Engineer: A leucine stands out as the only loop residue in an otherwise helical site on our target, a STAS domain-containing protein from an Omnitrophica bacterium.

The target sequence is MSSENSKFDQESRVEDGIVIWEVNGALRQDNLGDLKKKLGKLLHEGHHYFIFDFEGLNALDSQGIGFFISALREIRSRNGRMVLIRVDAKFAALFELTLLNRVFEMFTDLETAKKSFGPVKDKEPV

The starting minibinder is MEEEEEEEEEEEQRRLFLAILKALADDPALPGEARETMRRFERRFRSSPKSVEEPMEEFIRAFLQ

Predicted complex (target, then binder):
């Protein structure tokens, strides 16, 4: 029986000027194109504050980690911020192995992560 | 043989980070200059001495700072 029936999907919404981005299932190379396009669109629309919610994520490989590194760099280049929440221990261990735990800001829950942003002025585009 | 476990973990760390660097170097969404920077880090990381933490910290500083 294949346990790889978890199809990747993602969904985002905006709360208090922050993009809340849920990623679910197995993140593989063939899913990255859509993620990259959506990130580019959101950044173009003036969104600079992101929370990625990992609760539903079942698989993450080097390609997916590369996406989050590239996303972090691009978001920071626009003076934005990227935070991860509900990161399962197996993924946290991968980040620790690569010292990415020193760079990725991680919180256990959405409300704590939202508070870490303080006042956000996303609703006033420049 | 605790040394074997430490060597295996360090080798897994090196392998994983090299795979990440290669993925970034091959990403057409990154500018060519950034991809070339990834290839330079990949070569340097592969030739690094025993500890992999210093080259990884340099990558973090150079690319993510």
């Amino acid at each position: 029986m294949s346990s790889e029936n978890s199809k990747f999907d993602q969904e985002s919404r905006v709360e208090d000027g922050i993009v809340i981005w849920e990623v679910n299932g197995a993140l593989r190379q063939d899913n990255l194109g859509d993620l990259k396009k959506k990130l580019g669109k959101l950044l173009h629309e003036g969104h600079h504050y992101f929370i990625f919610d990992f609760e539903g994520l079942n698989a993450l490989d080097s390609q997916g980690i590369g996406f989050f590194i590239s996303a972090l760099r691009e978001i920071r280049s626009r003076n934005g911020r990227m935070v991860l929440i509900r990161v399962d221990a197996k993924f946290a261990a991968l980040f620790e192995l690569t010292l990415l735990n020193r760079v990725f800001e991680m919180f256990t829950d959405l409300e704590t992560a939202k508070k870490s942003f303080g006042p956000v002025k996303d609703k006033e585009p420049v | 043989m605790e040394e074997e476990e430490e060597e295996e973990e360090e080798e897994e760390q090196r392998r994983l980070f090299l795979a990440i660097l290669k993925a970034l170097a091959d990403d057409p969404a990154l500018p060519g200059e950034a991809r070339e920077t990834m290839r330079r880090f990949e070569r340097r990381f592969r030739s690094s001495p025993k500890s992999v933490e210093e080259p990884m910290e340099e990558f973090i500083r150079a690319f993510l700072q």

Analyst: That leucine is target L99. The structures and outcomes here are all computed, and none has been checked by experiment.

Engineer: Binder L64, in helix 3, rests on target I69 and V103, and its backbone hydrogen-bonds to R76. Can I order L64->N without losing binding?

Analyst: No, predicted binding drops sharply, and no reliable pose emerges. A polar amide probably suits those hydrophobic neighbours poorly. The starting design remains the baseline.

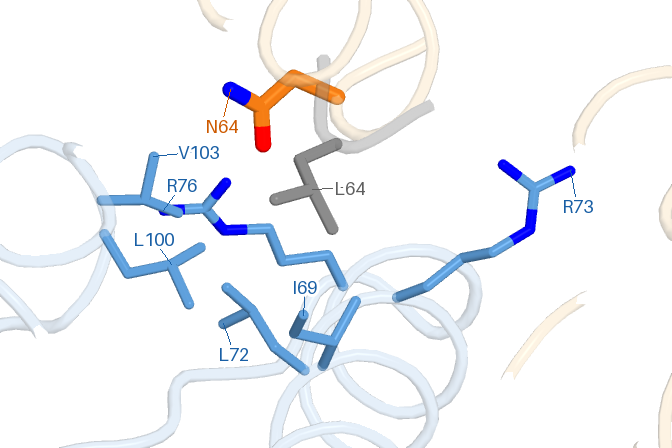
L64->N overlaid on the earlier pose near target I69, R76 and V103, with the old side chain gray, the new one orange and target residues blue. Each close-up shows one of several predicted models, with close polar atoms joined by dashes; the text goes by what most predictions agree on, which may be fewer bonds.

Engineer: Binder A19 grazes target S62, and F59 lies against I69. Does A19->V/F59->Y attach better?

Analyst: No, it is predicted to attach far less well, with no dependable placement. Either valine's bulk or tyrosine's hydroxyl could be responsible.

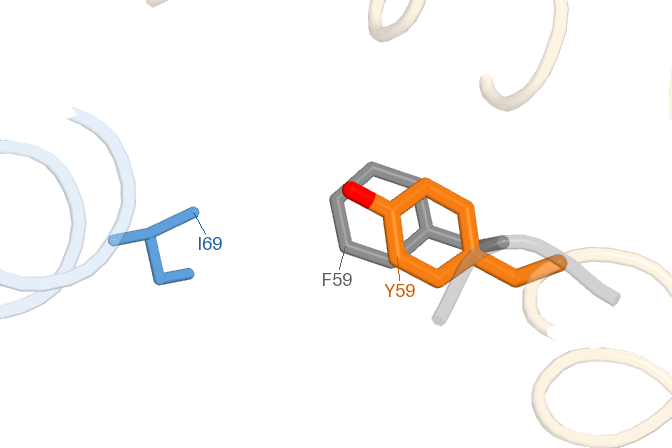
F59->Y overlaid on the earlier pose beside target I69.

Engineer: Binder A29, in a loop, just reaches target K36, while P55 has no lasting contact. How would you characterise A29->I/P55->F?

Analyst: Improved predicted binding, making this the baseline. I29 meets target K36, F67, S70 and E74, and binder L30 gains S70. F55 has no lasting contact either. Isoleucine plausibly fills space that alanine leaves empty, though replacing a helical proline could also help.

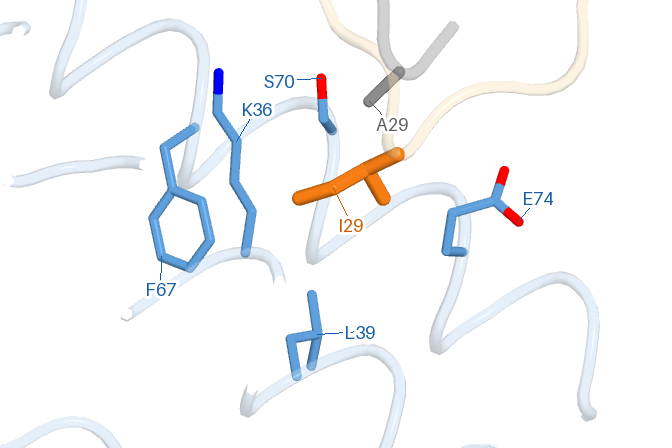
A29->I among target K36, L39, F67, S70 and E74.

Engineer: In helix 1, binder A19 skims target S62 and A23 touches Q63. Is A19->G/A23->S safe to order?

Analyst: Yes, binding should improve in the model, so both mutations join the baseline. S23 hydrogen-bonds to target Q63, while G19 brushes S62 and Q63. Small residues may let the helix sit close, but their contributions can't be separated.

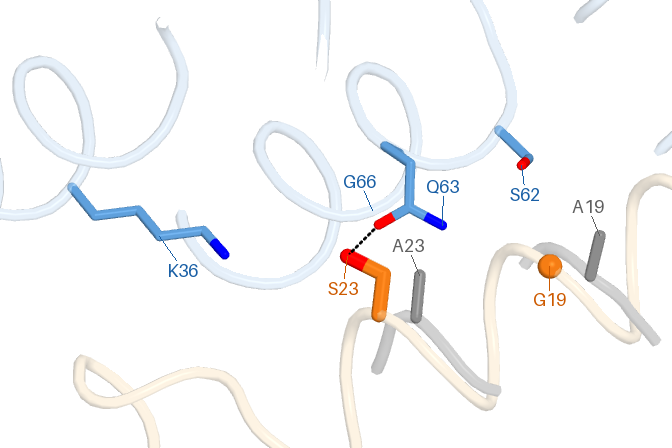
A19->G/A23->S near target S62, Q63 and G66.

Engineer: Binder L16 contacts target L97 and T98, and I29 here meets K36, L39 and S70. Does L16->K/I29->K hold on better?

Analyst: No, predicted attachment is much weaker, and the pose becomes uncertain. Both mutations put charge where hydrocarbon was packed, and K29 might also repel target K36.

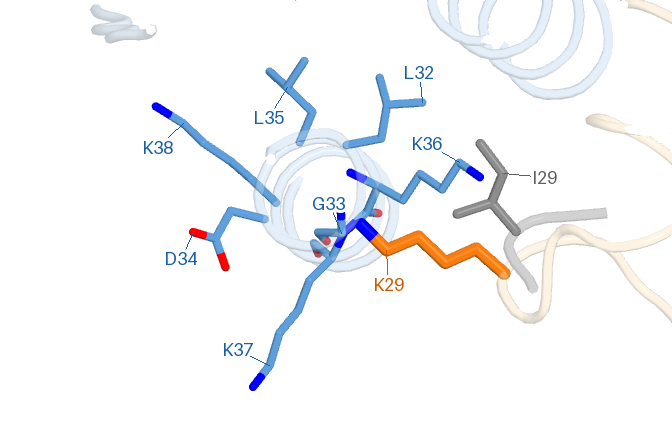
I29->K overlaid on the earlier pose near target L35, K36 and K37.

Engineer: What is the outcome of F59->Y alone, at the binder's contact with target I69?

Analyst: Severely impaired predicted binding, without a trustworthy pose. The hydroxyl may be buried with no partner, and this mutation could suffice to explain the earlier loss with A19->V.

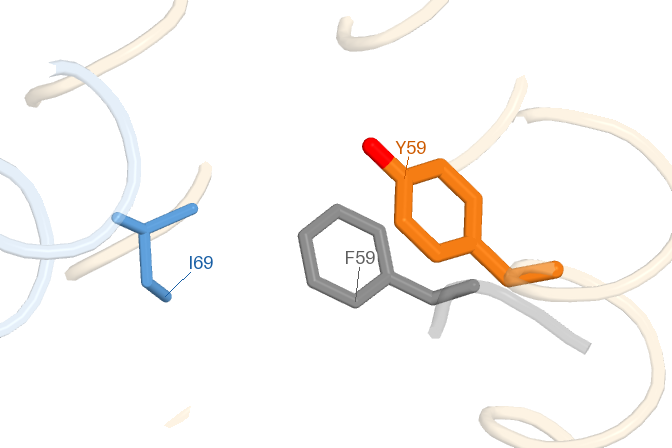
F59->Y overlaid on the baseline pose next to target I69.

Engineer: Binder S51 sits in a loop with no consistent target contact. Can I order S51->P without worry?

Analyst: Yes, binding is expected to improve, and this becomes the baseline. P51 makes no consistent contact either. Binder L16 trades target L97 for S62, and F63 loses I69, which hardly explains the gain. Proline may stiffen the loop ahead of helix 3.

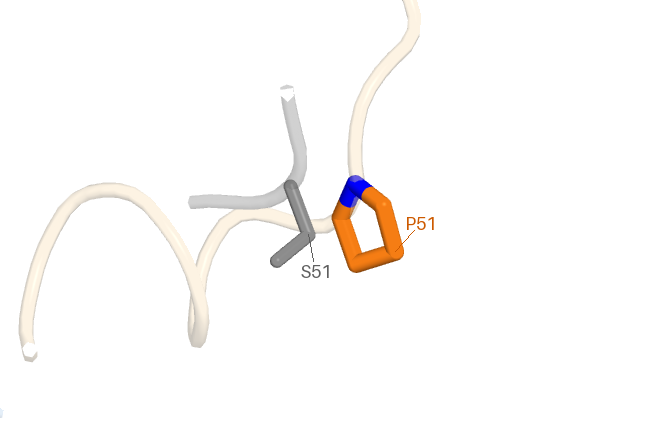
S51->P, with no target residue near enough to draw.

Engineer: Binder E57 leans on target L99. Is attachment better after E57->Q?

Analyst: No, it is predicted to be about as before, so the baseline stands. Q57 only brushes target L99 and R102. The negative charge appears dispensable.

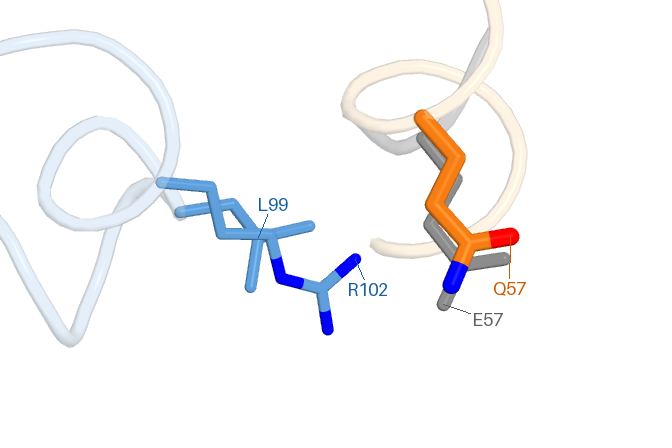
E57->Q beside target L99 and R102.

Engineer: Binder E9 touches target L97, and M56 spans L97, T98 and L99. What do you make of E9->I/M56->I?

Analyst: Essentially unchanged predicted binding, and neither is kept. I9 scarcely reaches target L97, I56 retains T98 and L99, and binder I20 loses T98. A shorter hydrophobic residue seems adequate at 56.

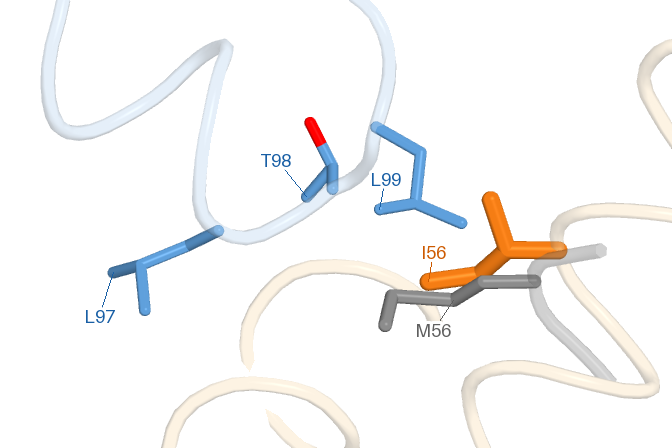
M56->I against target L97, T98 and L99.

Engineer: Can I safely order F59->A, replacing the binder ring that sits on target I69?

Analyst: No, predicted binding drops, though less drastically than with tyrosine. A59 has no stable target contact. Binder F63 picks up target I69, but L64 loses both I69 and its bond to R76. The ring probably helps seat helix 3.

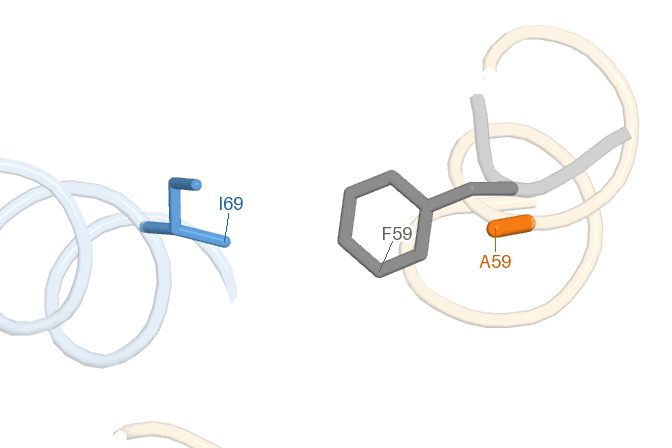
F59->A opposite target I69.

Engineer: Binder S23 now simply rests on target Q63, and L30 on S70. Does S23->E/L30->M attach better?

Analyst: No, it attaches less well in the prediction. E23 reaches target L32, Q63 and G66 and forms a salt bridge with K36, while M30 adds R73. Binder I29 loses S70, so the longer side chains may disturb the loop's fit. Extra contacts need not mean a better design.

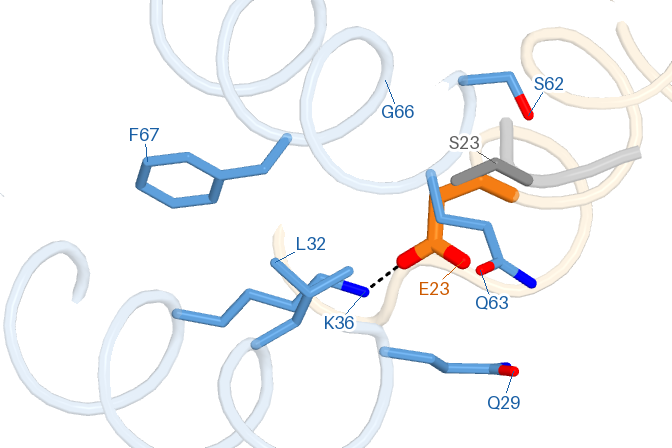
S23->E near target L32, K36, Q63 and G66.

Engineer: Binder E6 has no regular target partner, and M56 covers target L97 through L99. How does E6->R/M56->I fare?

Analyst: Predicted binding is about the same, so the baseline stays. R6 finds no partner either, and I56 again keeps target T98 and L99. Position 6 probably lies too far out for its charge to matter.

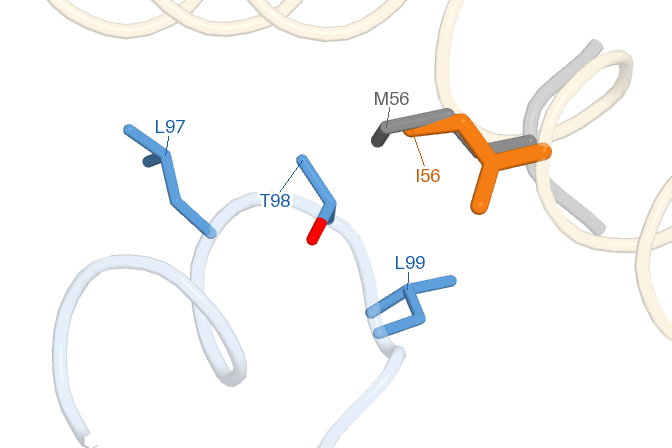
M56->I alongside target L97, T98 and L99.

Engineer: Binder L16 lies on target S62 and T98, and E57 on L99. Could I order L16->K/E57->Q and keep binding?

Analyst: No, predicted binding falls steeply, with no credible pose. Since E57->Q alone changes little, L16->K is the likely cause, presumably by burying a charge.

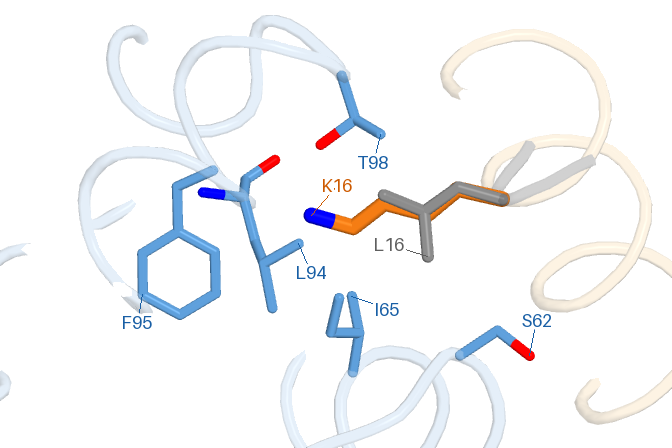
L16->K overlaid on the earlier pose near target S62, I65, L94 and T98.

Engineer: Binder Q13 touches target L97 and hydrogen-bonds to its backbone. Does Q13->R grip better?

Analyst: No, about as before in the model, and it isn't adopted. R13 preserves both interactions, though binder E12 loses L97. Either side chain can donate a hydrogen bond, which may be what counts.

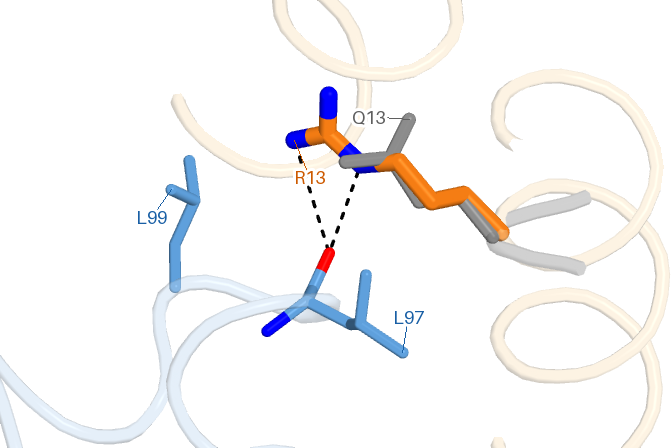
Q13->R near target L97 and L99.

Engineer: Binder L16 meets target S62 and T98, while I60 sits against L99 and V103. How would you describe L16->V/I60->F?

Analyst: Greatly impaired predicted binding. V16 touches target L94 and T98, and F60 adds L100, but binder F59 loses I69 and I20 loses T98. Shrinking one side chain while enlarging another may shift the helices, so hydrophobicity alone seems insufficient.

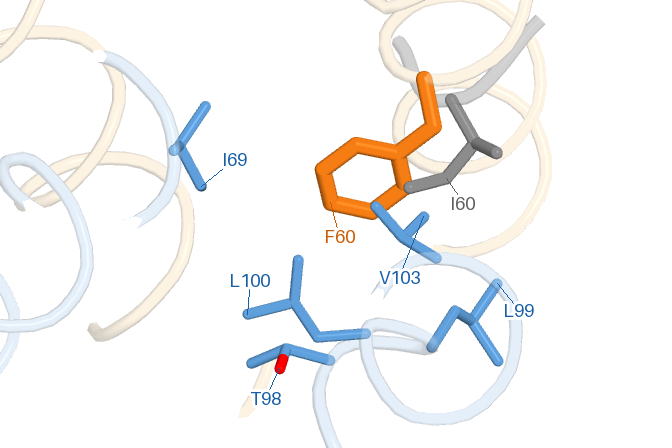
I60->F among target I69, L99, L100 and V103.

Engineer: Binder S23 contacts target Q63, and L24 covers G66 and I69. Is S23->D/L24->H a safe order?

Analyst: No, expect a large drop in binding. D23 hydrogen-bonds to target Q63 and H24 to its backbone, but H24 gives up I69. Binder F59 also loses I69, and I60 loses V103. The polar bonds probably cannot repay the lost hydrophobic packing.

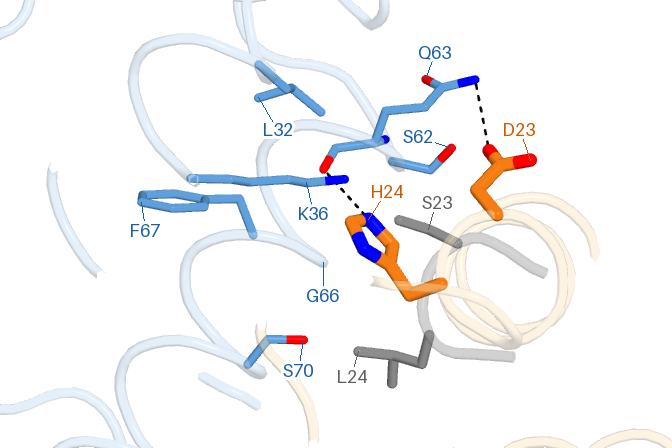
S23->D/L24->H near target Q63, G66 and F67.

Engineer: Binder I29 nestles among target K36, F67, S70 and E74, and E57 touches L99. Does I29->R/E57->K attach more firmly?

Analyst: No, predicted attachment is far weaker. R29 keeps target K36 and forms a salt bridge with E74, but loses F67 and S70. K57 brings positive charge close to target R102. Lost packing, repulsion or both could be responsible.

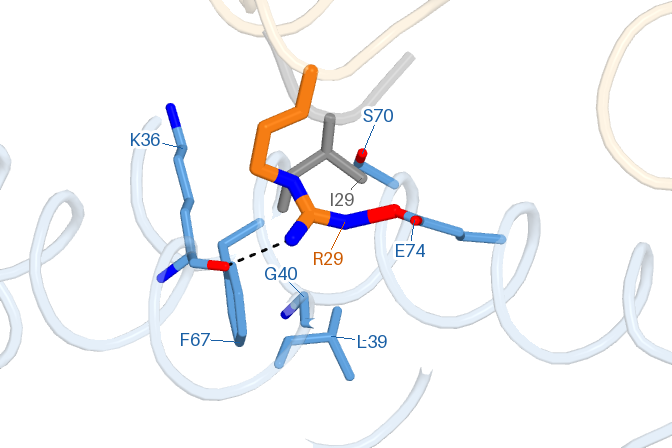
I29->R near target K36, F67, S70 and E74.

Engineer: Which design comes out best overall?

Analyst: The baseline carrying A19->G/A23->S/A29->I/S51->P/P55->F. It has a confidently modelled interface and is predicted to bind far better than the start.

Its sequence is MEEEEEEEEEEEQRRLFLGILKSLADDPILPGEARETMRRFERRFRSSPKPVEEFMEEFIRAFLQ

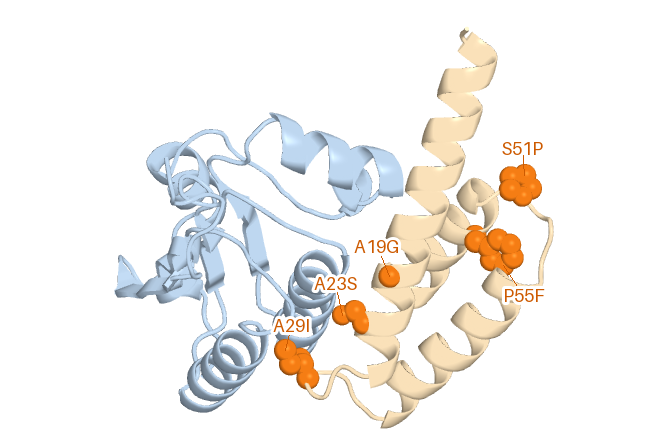
The final complex, with the target pale blue, the binder pale orange and side chains that differ from the start as orange spheres.

Engineer: So what does this target want from a binder?

Analyst: The predictions favor well-fitted hydrophobic side chains. In helix 1, binder L16, I20 and L24 cover target S62, I65, G66, I69 and T98. In helix 3, binder F59, I60 and L64 cover target I69, L99 and V103, with F63 against R73. Position 59 prefers phenylalanine to tyrosine or alanine, while 56 appears to accept methionine or isoleucine.

They also favor proline at binder 51 and, on evidence from paired mutations, isoleucine at 29 and small residues at 19 and 23. At the polar edge, the model retains a hydrogen-bond donor at binder 13 for the backbone of target L97, and a salt bridge from binder D27 to target K36.

The clearest things to avoid are lysine at binder 16, tyrosine at 59 and asparagine at 64. Acids at 23, histidine at 24, positive charge at 29 or 57, and resizing 16 and 60 are suspect too, though seen only in pairs. New polar bonds do not appear to compensate for disturbed packing.